Designing a minibinder against PipB2

The target is the secreted effector protein PipB2 from Escherichia, or possibly one domain of it.

Target sequence: MIRIDFVTDDVLYLDTDSLIGWDFSGMNLHHAIFDGMCLDGARFNDAHLRNISFITSSLIGADLSSAALMCAWLNHADLTNCNFYQSRPIAADFRHSRLCGADFTAADLRGANFAGTDLQNVCFNGVHYDKRTIWPAAFEPKKRGAVLLD

Its binding site consists mostly of loops, mixing hydrophobic and charged side chains. The starting binder is a helical protein of 74 residues.

Starting sequence: QSESEDEQLDSLVEAYLEDFADDPDSANMPVVEIDPSDVPPDASRKQLIKMSDQAAAQGDEELLKELLRRLLAQ

Folding the sequences together gives this model.
Amino acid sequence: MIRIDFVTDDVLYLDTDSLIGWDFSGMNLHHAIFDGMCLDGARFNDAHLRNISFITSSLIGADLSSAALMCAWLNHADLTNCNFYQSRPIAADFRHSRLCGADFTAADLRGANFAGTDLQNVCFNGVHYDKRTIWPAAFEPKKRGAVLLD
Amino acid sequence: QSESEDEQLDSLVEAYLEDFADDPDSANMPVVEIDPSDVPPDASRKQLIKMSDQAAAQGDEELLKELLRRLLAQ
């Protein structure tokens, strides 16, 4: 049995020994705390993840497509091959995460923070960003297919 | 500079409110009124997250803007 704590001190108990490949799709998990957990291959597609914390977690190959990730904390997470297709990580913190192979196609990245990341092998086609979005040094989002809003 | 920062935050405030309104569980959240003067100057990330959802539930855009400013400065 795995215990998931929330910022509100609420608790969710899952009847499992592992979250690898676990199906959270469509769930309301806002401000849940998954810090340091292994969530490789987990499904968070269409989930409601406002203020969720994945600090130092592993999400290798996880599916976050269409997830609402407003103000999510992804600092130092391993997001290798993560699917962020059409996700909304508005104002999310990706600082120092590993993003090799991640797919942000059509994601909403307004206010997101990518400082300290390597974005060479990351897809940004059709991404929206704004002046608050922080990119790593020398990164040129428009050359990668991202669209500056206003 | 503070004007430009406020304008950019207005867009994020609107996005937060849209996200909050679209979330079925958030729509049923009890409203606990928070006075802006009660926000500690050294509020933790956990405190700011709790207050941000409460500000959204109250429809208090100015409070939410200040809380997001603090969260983004973390």
């Amino acid at each position: 049995m795995i215990r998931i704590d929330f910022v509100t001190d609420d608790v969710l108990y899952l009847d499992t020994d592992s979250l690898i490949g676990w199906d959270f799709s469509g769930m309301n998990l806002h401000h849940a705390i998954f810090d340091g957990m292994c969530l490789d291959g987990a499904r968070f597609n269409d989930a409601h993840l406002r203020n969720i914390s994945f600090i130092t977690s592993s999400l290798i190959g996880a599916d976050l497509s269409s997830a609402a990730l407003m103000c999510a904390w992804l600092n130092h997470a391993d997001l290798t091959n993560c699917n962020f297709y059409q996700s909304r990580p508005i104002a999310a913190d990706f600082r120092h995460s590993r993003l090799c192979g991640a797919d942000f196609t059509a994601a909403d990245l307004r206010g997101a923070n990518f400082a300290g990341t390597d974005l060479q092998n990351v897809c940004f086609n059709g991404v929206h960003y704004d002046k608050r979005t922080i990119w790593p040094a020398a990164f040129e989002p428009k050359k990668r297919g991202a669209v500056l809003l206003d | 500079q503070s004007e430009s920062e406020d304008e950019q935050l207005d867009s994020l405030v609107e996005a937060y409110l849209e996200d909050f309104a679209d979330d079925p569980d958030s729509a049923n959240m009890p409203v606990v009124e928070i006075d802006p003067s009660d926000v500690p100057p050294d509020a933790s990330r956990k405190q700011l997250i709790k207050m941000s959802d409460q500000a959204a539930a109250q429809g208090d855009e100015e409070l939410l803007k200040e809380l997001l400013r603090r969260l983004l400065a973390q």

All structures and effects on binding described here come from computation, not from experiment. Each variant is built on, and compared with, the best design so far, called the incumbent. Substitutions are always in the binder, and the residues they contact belong to the target.

1. What do Ala15→Gln, Asp22→Tyr and Asp53→Gln do together? In helix 1, Ala15 rests on target Met70 and Ile90, and Asp22 grazes His48; in helix 3, Asp53 forms a salt bridge with target Arg50. Result: The modelled interaction gets much weaker. Gln15 loses Met70, Tyr22 finds no steady partner, and Gln53 hydrogen-bonds to target His31 and Arg50. Neutral hydrogen bonds may be a poor replacement for the charge pair.

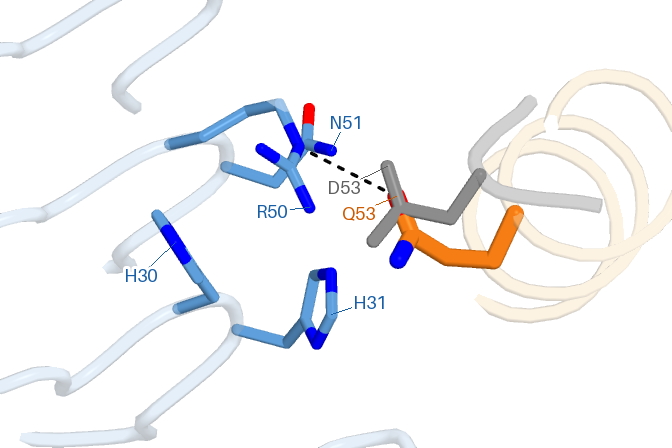
Asp53→Gln near target His31 and Arg50, with the old side chain gray, the new one orange and target residues blue. Each close-up shows one of several predicted models, with close polar atoms joined by dashes; the discussion ignores those that don't recur across predictions.

2. How do Leu12→Phe, Phe20→Tyr and Lys50→Thr fare? In helix 1, Leu12 lies against target Arg110 and Arg132, and Phe20 brushes Arg50; in helix 3, Lys50 contacts target Val7. Result: This variant is predicted to bind more weakly. Phe12 adds target Ile90, Gly111 and Asp130, and Tyr20 settles against Arg50, but Thr50 nearly leaves Val7 and binder Ala15 loses Ile90. These losses may outweigh the gains.

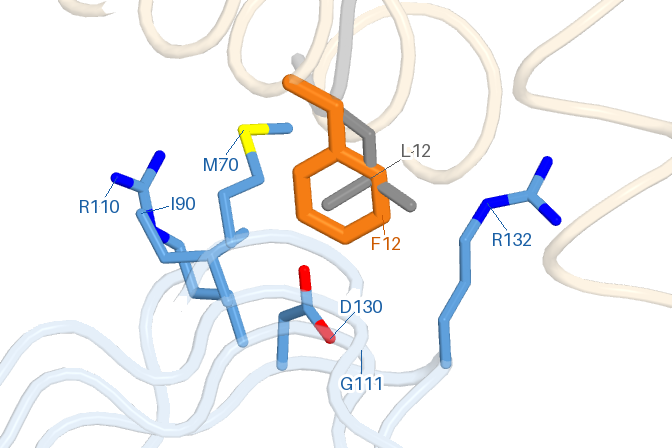
Leu12→Phe among target Ile90, Arg110, Asp130 and Arg132.

3. What about Leu12→Tyr, Pro30→Glu and Leu68→Ile? Leu12 contacts target Arg110 and Arg132, loop residue Pro30 has no steady partner, and Leu68 in helix 4 grazes target Cys71. Result: The modelled interaction gets stronger, and this variant becomes the incumbent. Tyr12 covers the same patch as phenylalanine did, while hydrogen-bonding to target Asp130 and the Gly111 backbone. Its hydroxyl is a plausible source of the gain, since Glu30 and Ile68 make little or no contact, though it is not tested alone.

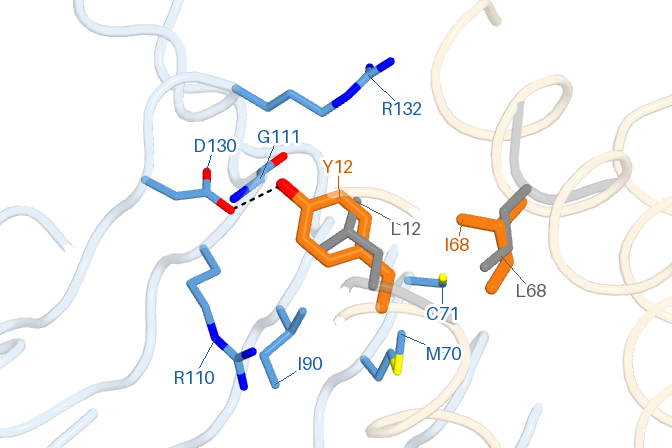
Leu12→Tyr and Leu68→Ile with target Met70, Cys71, Gly111 and Asp130.

4. What follows from Ser11→Gln, Asp25→Asn and Leu72→Ala? Ser11 brushes target Arg110; Asp25 in helix 2 hydrogen-bonds to target Asn28 and contacts His30; Leu72 in helix 4 rests on target Ala91. Result: The combination is expected to hurt. Gln11 hydrogen-bonds to Arg110, but Asn25 disengages and Ala72 scarcely reaches Ala91. Binder Asp23 also loses its bond to Asn28, so the cost may be spread across both patches.

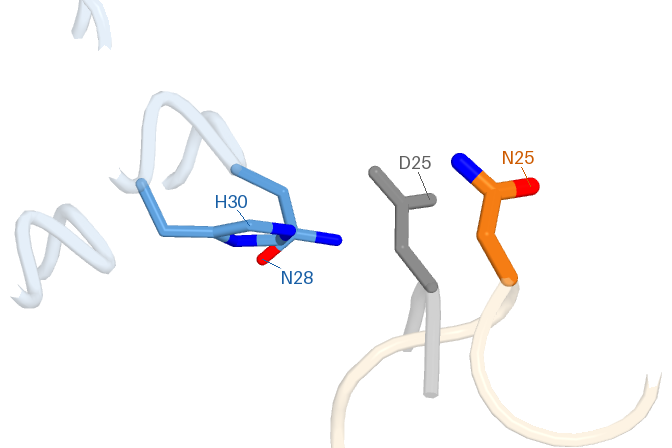
Asp25→Asn beside target Asn28 and His30.

5. How do Glu5→Asp, Gln8→Met, Leu9→Lys and Ile68→Met compare? Early in helix 1, Glu5 grazes target Arg132, Gln8 lies along Asp130, Lys131 and Arg132, and Leu9 leans on Arg132. Ile68 brushes target Met70. Result: Predicted binding is far weaker. Met8 keeps only Arg132, Lys9 loses contact, and Asp5 and Met68 remain marginal. Lysine's positive charge probably suits this basic target loop poorly.

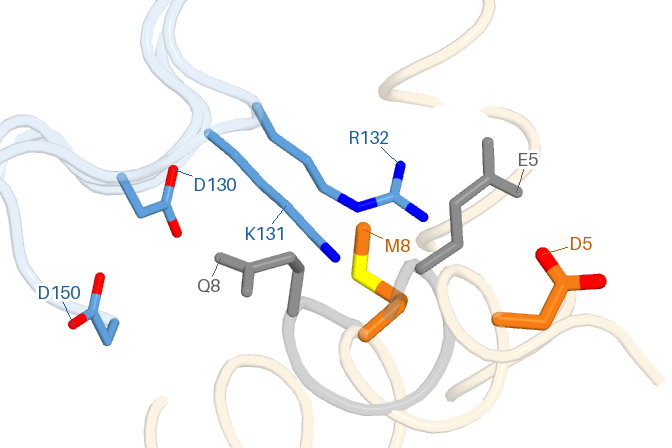
Gln8→Met and Glu5→Asp near target Asp130, Lys131 and Arg132.

6. What happens with Phe20→Met, Asp22→Ser, Lys46→Glu and Asp53→Ala? Phe20 rests on target Arg50, with which Asp53 pairs; Lys46 contacts target Val7, and Asp22 has no steady partner. Result: These substitutions are expected to reduce affinity. Met20 and Glu46 preserve the old contacts and Ser22 grazes target His48, but Ala53 cannot form a salt bridge. Losing that partner for Arg50 is a likely cause.

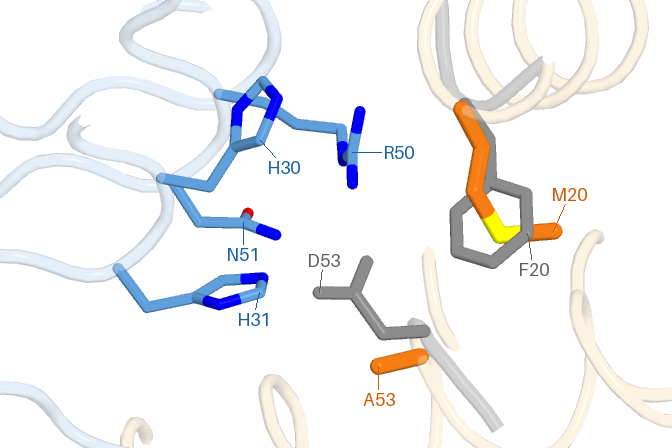
Asp53→Ala and Phe20→Met around target His31 and Arg50.

7. What is the effect of Gln8→Leu, Ser11→Glu, Ala15→Glu and Asp25→Asn? Gln8 spans target Asp130 to Arg132, Ser11 grazes Arg110, Ala15 touches Met70, and Asp25 engages Asn28 and His30. Result: The modelled interaction gets much weaker. Glu11 and Glu15 form salt bridges with target Arg110 and Arg88, respectively, while Leu8 retains only Lys131 and Asn25 hardly reaches Asn28. The new charge pairs apparently cannot offset the lost fit.

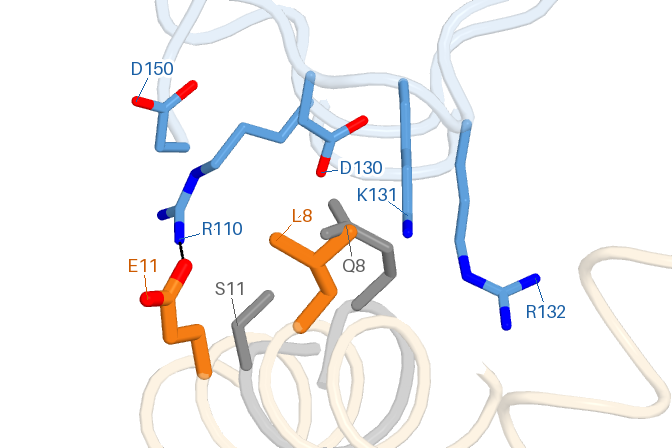
Gln8→Leu and Ser11→Glu near target Arg110, Lys131 and Arg132.

8. Where do Glu5→Gln, Tyr12→Glu, Asp23→Gln and Lys50→Asn lead? Glu5 brushes target Arg132, Tyr12 bonds to Gly111 and Asp130, and Lys50 touches Val7. Loop residue Asp23 pairs with target Arg50 and hydrogen-bonds to Asn28 and His30. Result: The variant is predicted to bind far more weakly. It cannot be placed reliably on the target, so no new contacts can explain this. Removing both the aromatic ring and a salt bridge may be responsible.

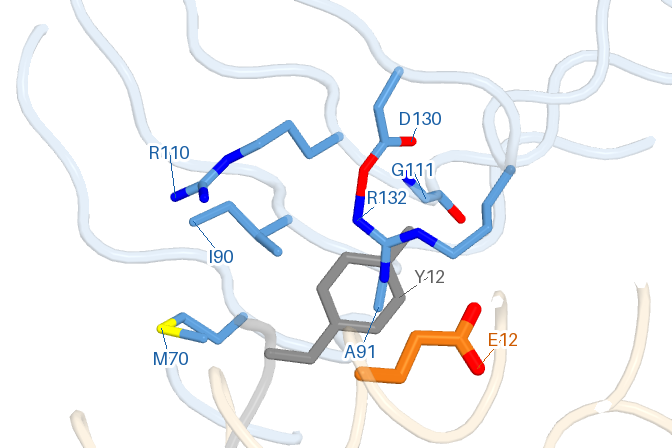
Tyr12→Glu with target Ile90, Arg110, Gly111 and Asp130.

9. What about Tyr12→Thr, Asp23→Gln and Ile49→Asn? Tyr12 occupies the patch around target Gly111, Asp23 pairs with Arg50, and Ile49 in helix 3 nestles against target Val7, His31 and Asn51. Result: A large drop in affinity is expected. Thr12 keeps just a hydrogen bond to target Arg132, Gln23 bonds to Asn28 and His48 but loses Arg50, and Asn49 touches only Asn51. Smaller or more polar groups at binder positions 12 and 49 probably sacrifice useful packing.

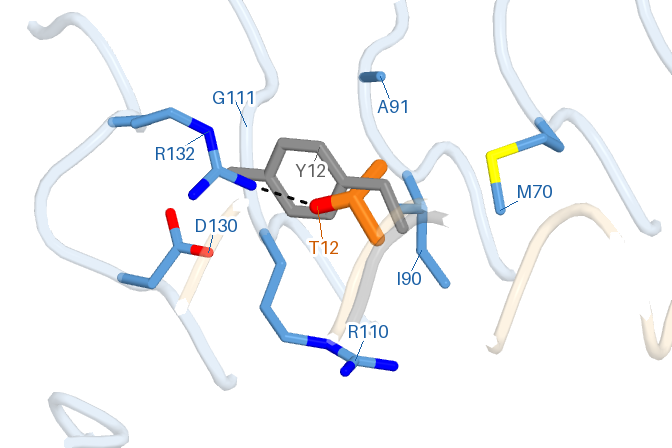
Tyr12→Thr among target Ile90, Gly111, Asp130 and Arg132.

10. How do Arg45→Ala, Ile49→Leu, Leu71→Ala and Leu72→Phe fare? Arg45 and Leu71 both contact target Trp73, Ile49 meets Val7, His31 and Asn51, and Leu72 touches Ala91. Result: The modelled interaction weakens sharply. Leu49 trades Val7 and His31 for target Cys71 and Trp73, and Ala71 disengages, while Ala45 and Phe72 keep their partners. Thinner coverage of Trp73 and altered branching at position 49 could both contribute.

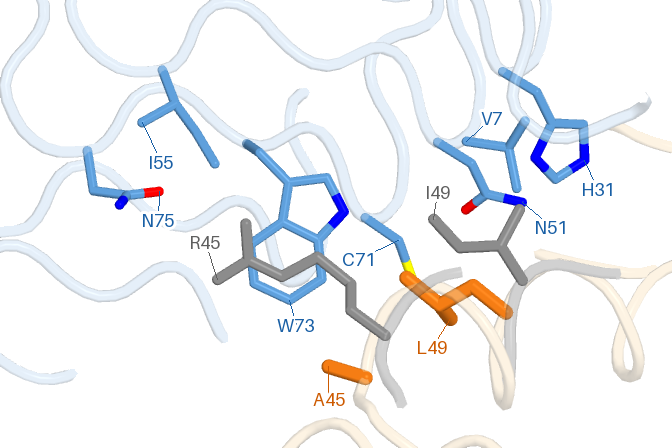
Ile49→Leu and Arg45→Ala near target Val7, Asn51 and Trp73.

11. What do Tyr16→Phe, Phe20→Lys and Ile49→Gln do? Tyr16 lies on target Arg50 and Met70 and hydrogen-bonds to Asn51; Phe20 contacts Arg50; Ile49 meets Val7, His31 and Asn51. Result: They are expected to hurt considerably. Phe16 still packs but lacks the hydroxyl that bonds to Asn51, and Gln49 bonds to the Asn51 backbone but loses His31. Lys20 makes no steady contact, perhaps because target Arg50 repels it.

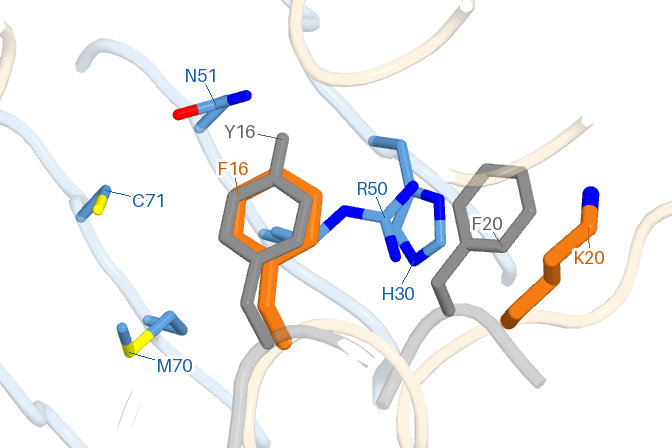
Tyr16→Phe and Phe20→Lys beside target Arg50, Asn51 and Met70.

12. What comes of Gln8→Trp, Tyr12→Leu, Phe20→Ala and Asp23→Ser? Gln8 and Tyr12 both contact target Asp130 and Arg132, while Phe20 and Asp23 engage Arg50. Result: The variant is predicted to bind much more weakly. The binder shifts, placing Trp8 on target Ala91 and Arg132, and Leu12 on Met70, Cys71 and Ile90. Ala20 only grazes Arg50, and Ser23 bonds only to target Asn28. Loosening two attachment points together may explain the movement.

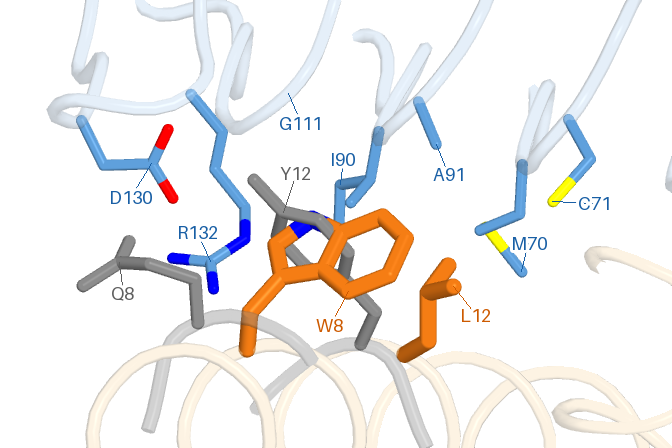
Tyr12→Leu and Gln8→Trp with target Met70, Ile90, Ala91 and Arg132.

13. What changes with Ser4→Glu, Asp10→Gln and Asp25→Asn? Ser4, just before helix 1, hydrogen-bonds to target Lys131; Asp10 has no steady partner; Asp25 engages target Asn28 and His30. Result: The modelled interaction gets weaker. Glu4 forms a salt bridge with Lys131 but approaches target Asp150, whose like charge may cancel the benefit. Asn25 disengages, and binder Gln8 and Leu9 lose contacts as well.

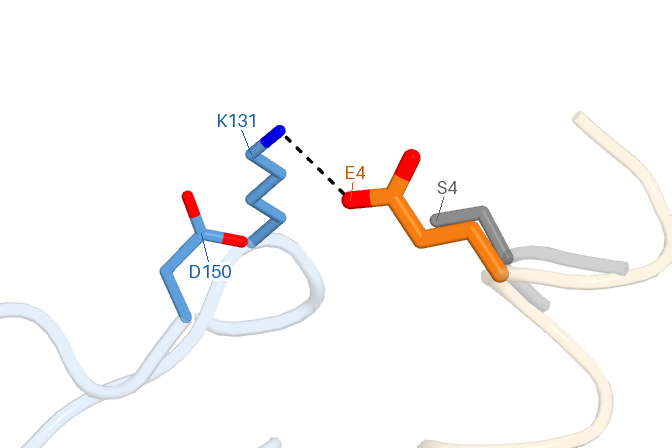
Ser4→Glu near target Lys131 and Asp150.

14. How do Asp19→Phe, Pro24→Asn, Asp25→Tyr and Arg45→Trp compare? Asp19 in helix 1 pairs with target Arg50, Pro24 grazes Asn28, Asp25 bonds to Asn28, and Arg45 rests on Trp73. Result: Expected affinity falls steeply. The binder repositions, with Phe19 on target Arg50, Met70 and Ile90, Tyr25 on Thr8 and His31, and Trp45 across a patch including Ile33, Ile55 and Trp73. This aromatic packing seemingly cannot repay the lost salt bridge and the contacts that binder Gln8 gives up.

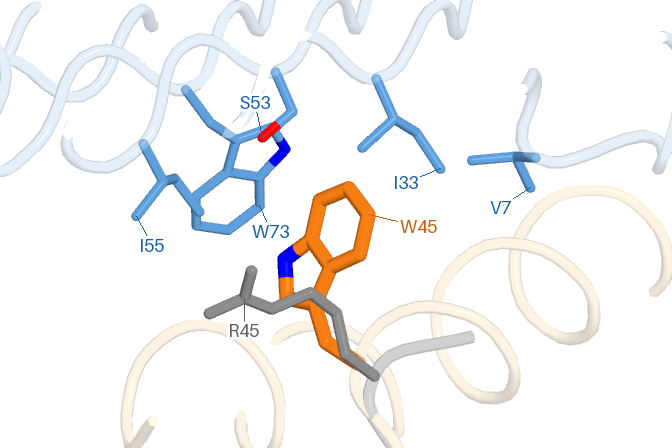
Arg45→Trp near target Val7, Ile33, Ile55 and Trp73, with the old binder overlaid on the new pose.

15. What happens with Phe20→Tyr, Ile49→Tyr and Asp53→Ala? Phe20 and Asp53 engage target Arg50, and Ile49 meets Val7, His31 and Asn51. Result: Much weaker binding is predicted. Tyr49 hydrogen-bonds to target Trp73 and the Cys71 backbone but leaves His31. Tyr20 stays on Arg50, whereas Ala53 loses the salt bridge. The bulky ring at position 49 may compound that loss by disturbing the fit elsewhere.

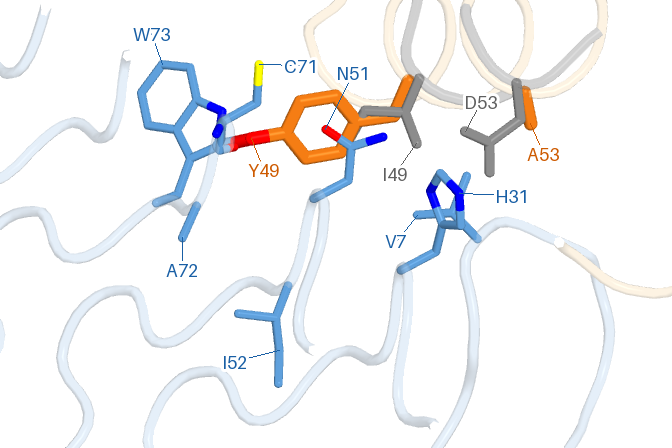
Ile49→Tyr and Asp53→Ala with target His31, Asn51, Cys71 and Trp73.

16. What follows from Asp22→Asn, Lys50→Arg and Ile68→Met? Asp22 has no steady partner, Lys50 touches target Val7, and Ile68 brushes Met70. Result: The set is expected to hurt. Binder Arg50 gains a salt bridge with target Asp9 and a hydrogen bond to the Val7 backbone, while Asn22 and Met68 stay peripheral. The contacts do not explain the decline.

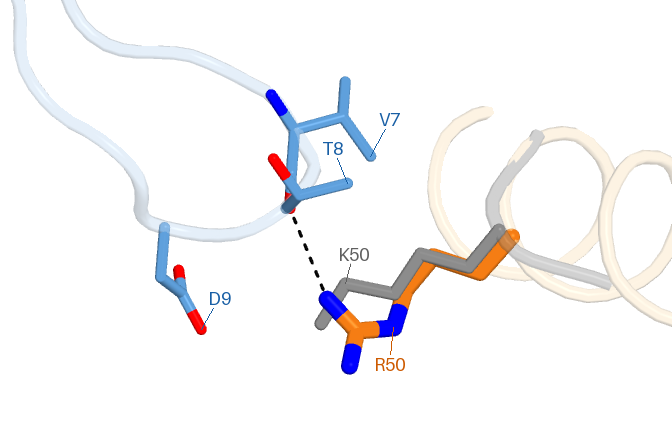
Lys50→Arg beside target Val7, Thr8 and Asp9.

17. What is the effect of Asp19→Val, Asp22→Tyr, Asp23→Thr and Lys50→Asn? Asp19 and Asp23 form salt bridges with target Arg50, Asp22 lacks a steady partner, and Lys50 touches Val7. Result: The modelled interaction gets far weaker. No dependable bound arrangement emerges, so the cause is uncertain, but removing two acidic partners of target Arg50 is a reasonable suspect.

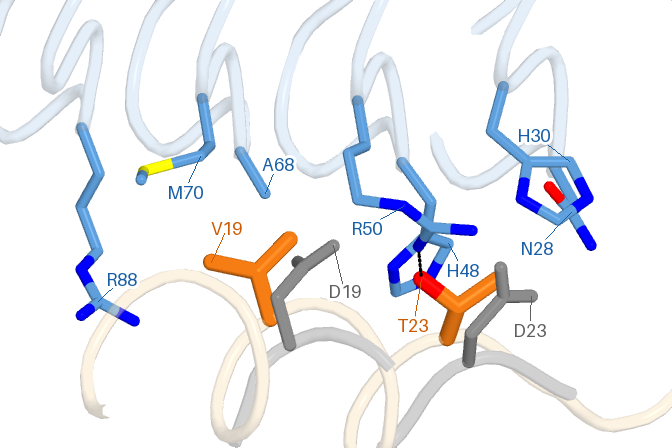
Asp23→Thr and Asp19→Val with target Asn28, His30 and Arg50.

18. How do Glu5→Asp, Ala15→Ile, Leu71→Met and Gln74→Leu fare? Glu5 grazes target Arg132, Ala15 touches Met70, and Leu71 and the terminal Gln74 lie against Trp73. Result: This variant is predicted to bind more tightly and becomes the incumbent. Asp5 forms a salt bridge with Arg132, and Ile15 spans target Met70 and Ile90. Met71 and Leu74 stay on Trp73, and the Leu74 backbone hydrogen-bonds to target Arg95. Binder Arg45 also pairs with target Asp35. Together, these gains appear to outweigh lost hydrogen bonds from binder Asp23 and Asp25.

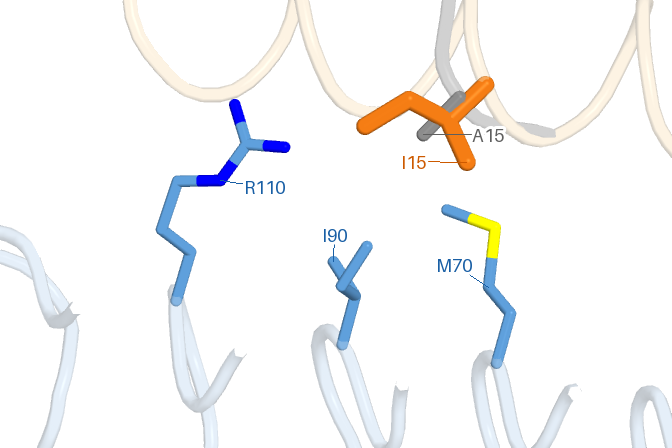
Ala15→Ile near target Met70, Ile90 and Arg110.

The best design overall is variant 18, which is predicted to bind much more tightly than the starting design and has a confidently modelled interface. It carries Leu12→Tyr, Pro30→Glu and Leu68→Ile from variant 3, plus Glu5→Asp, Ala15→Ile, Leu71→Met and Gln74→Leu.

Final sequence: QSESDDEQLDSYVEIYLEDFADDPDSANMEVVEIDPSDVPPDASRKQLIKMSDQAAAQGDEELLKELIRRMLAL

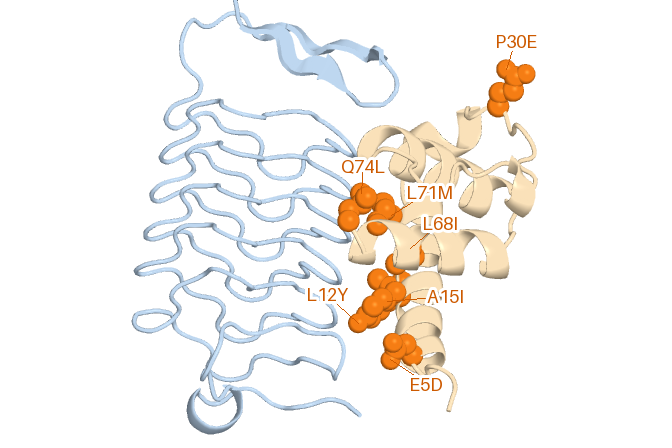
The final complex, with the target pale blue, the binder pale orange and side chains that differ from the start as orange spheres.

What does this target want from a binder? Because substitutions come in groups, each position's preference is an inference. Along helix 1, the predictions favor a tyrosine at 12 that both packs and hydrogen-bonds to target Gly111 and Asp130, a hydrophobic side chain at 15 over Met70 and Ile90, and a tyrosine at 16 that reaches Asn51. Binder Asp5, Gln8 and Leu9 suit the loop around target Arg132. Target Arg50 is best surrounded by acidic side chains at binder positions 19, 23 and 53, with Phe20 alongside. Isoleucine at 49 fits target Val7, His31 and Asn51, while long side chains at 45, 71 and 74 cover target Trp73.

The predictions disfavor designs that neutralize the acids around target Arg50, remove the ring of binder Tyr12, or replace binder Gln8 or Ile49. New salt bridges and larger aromatic rings are not expected to help when they come at the expense of these contacts.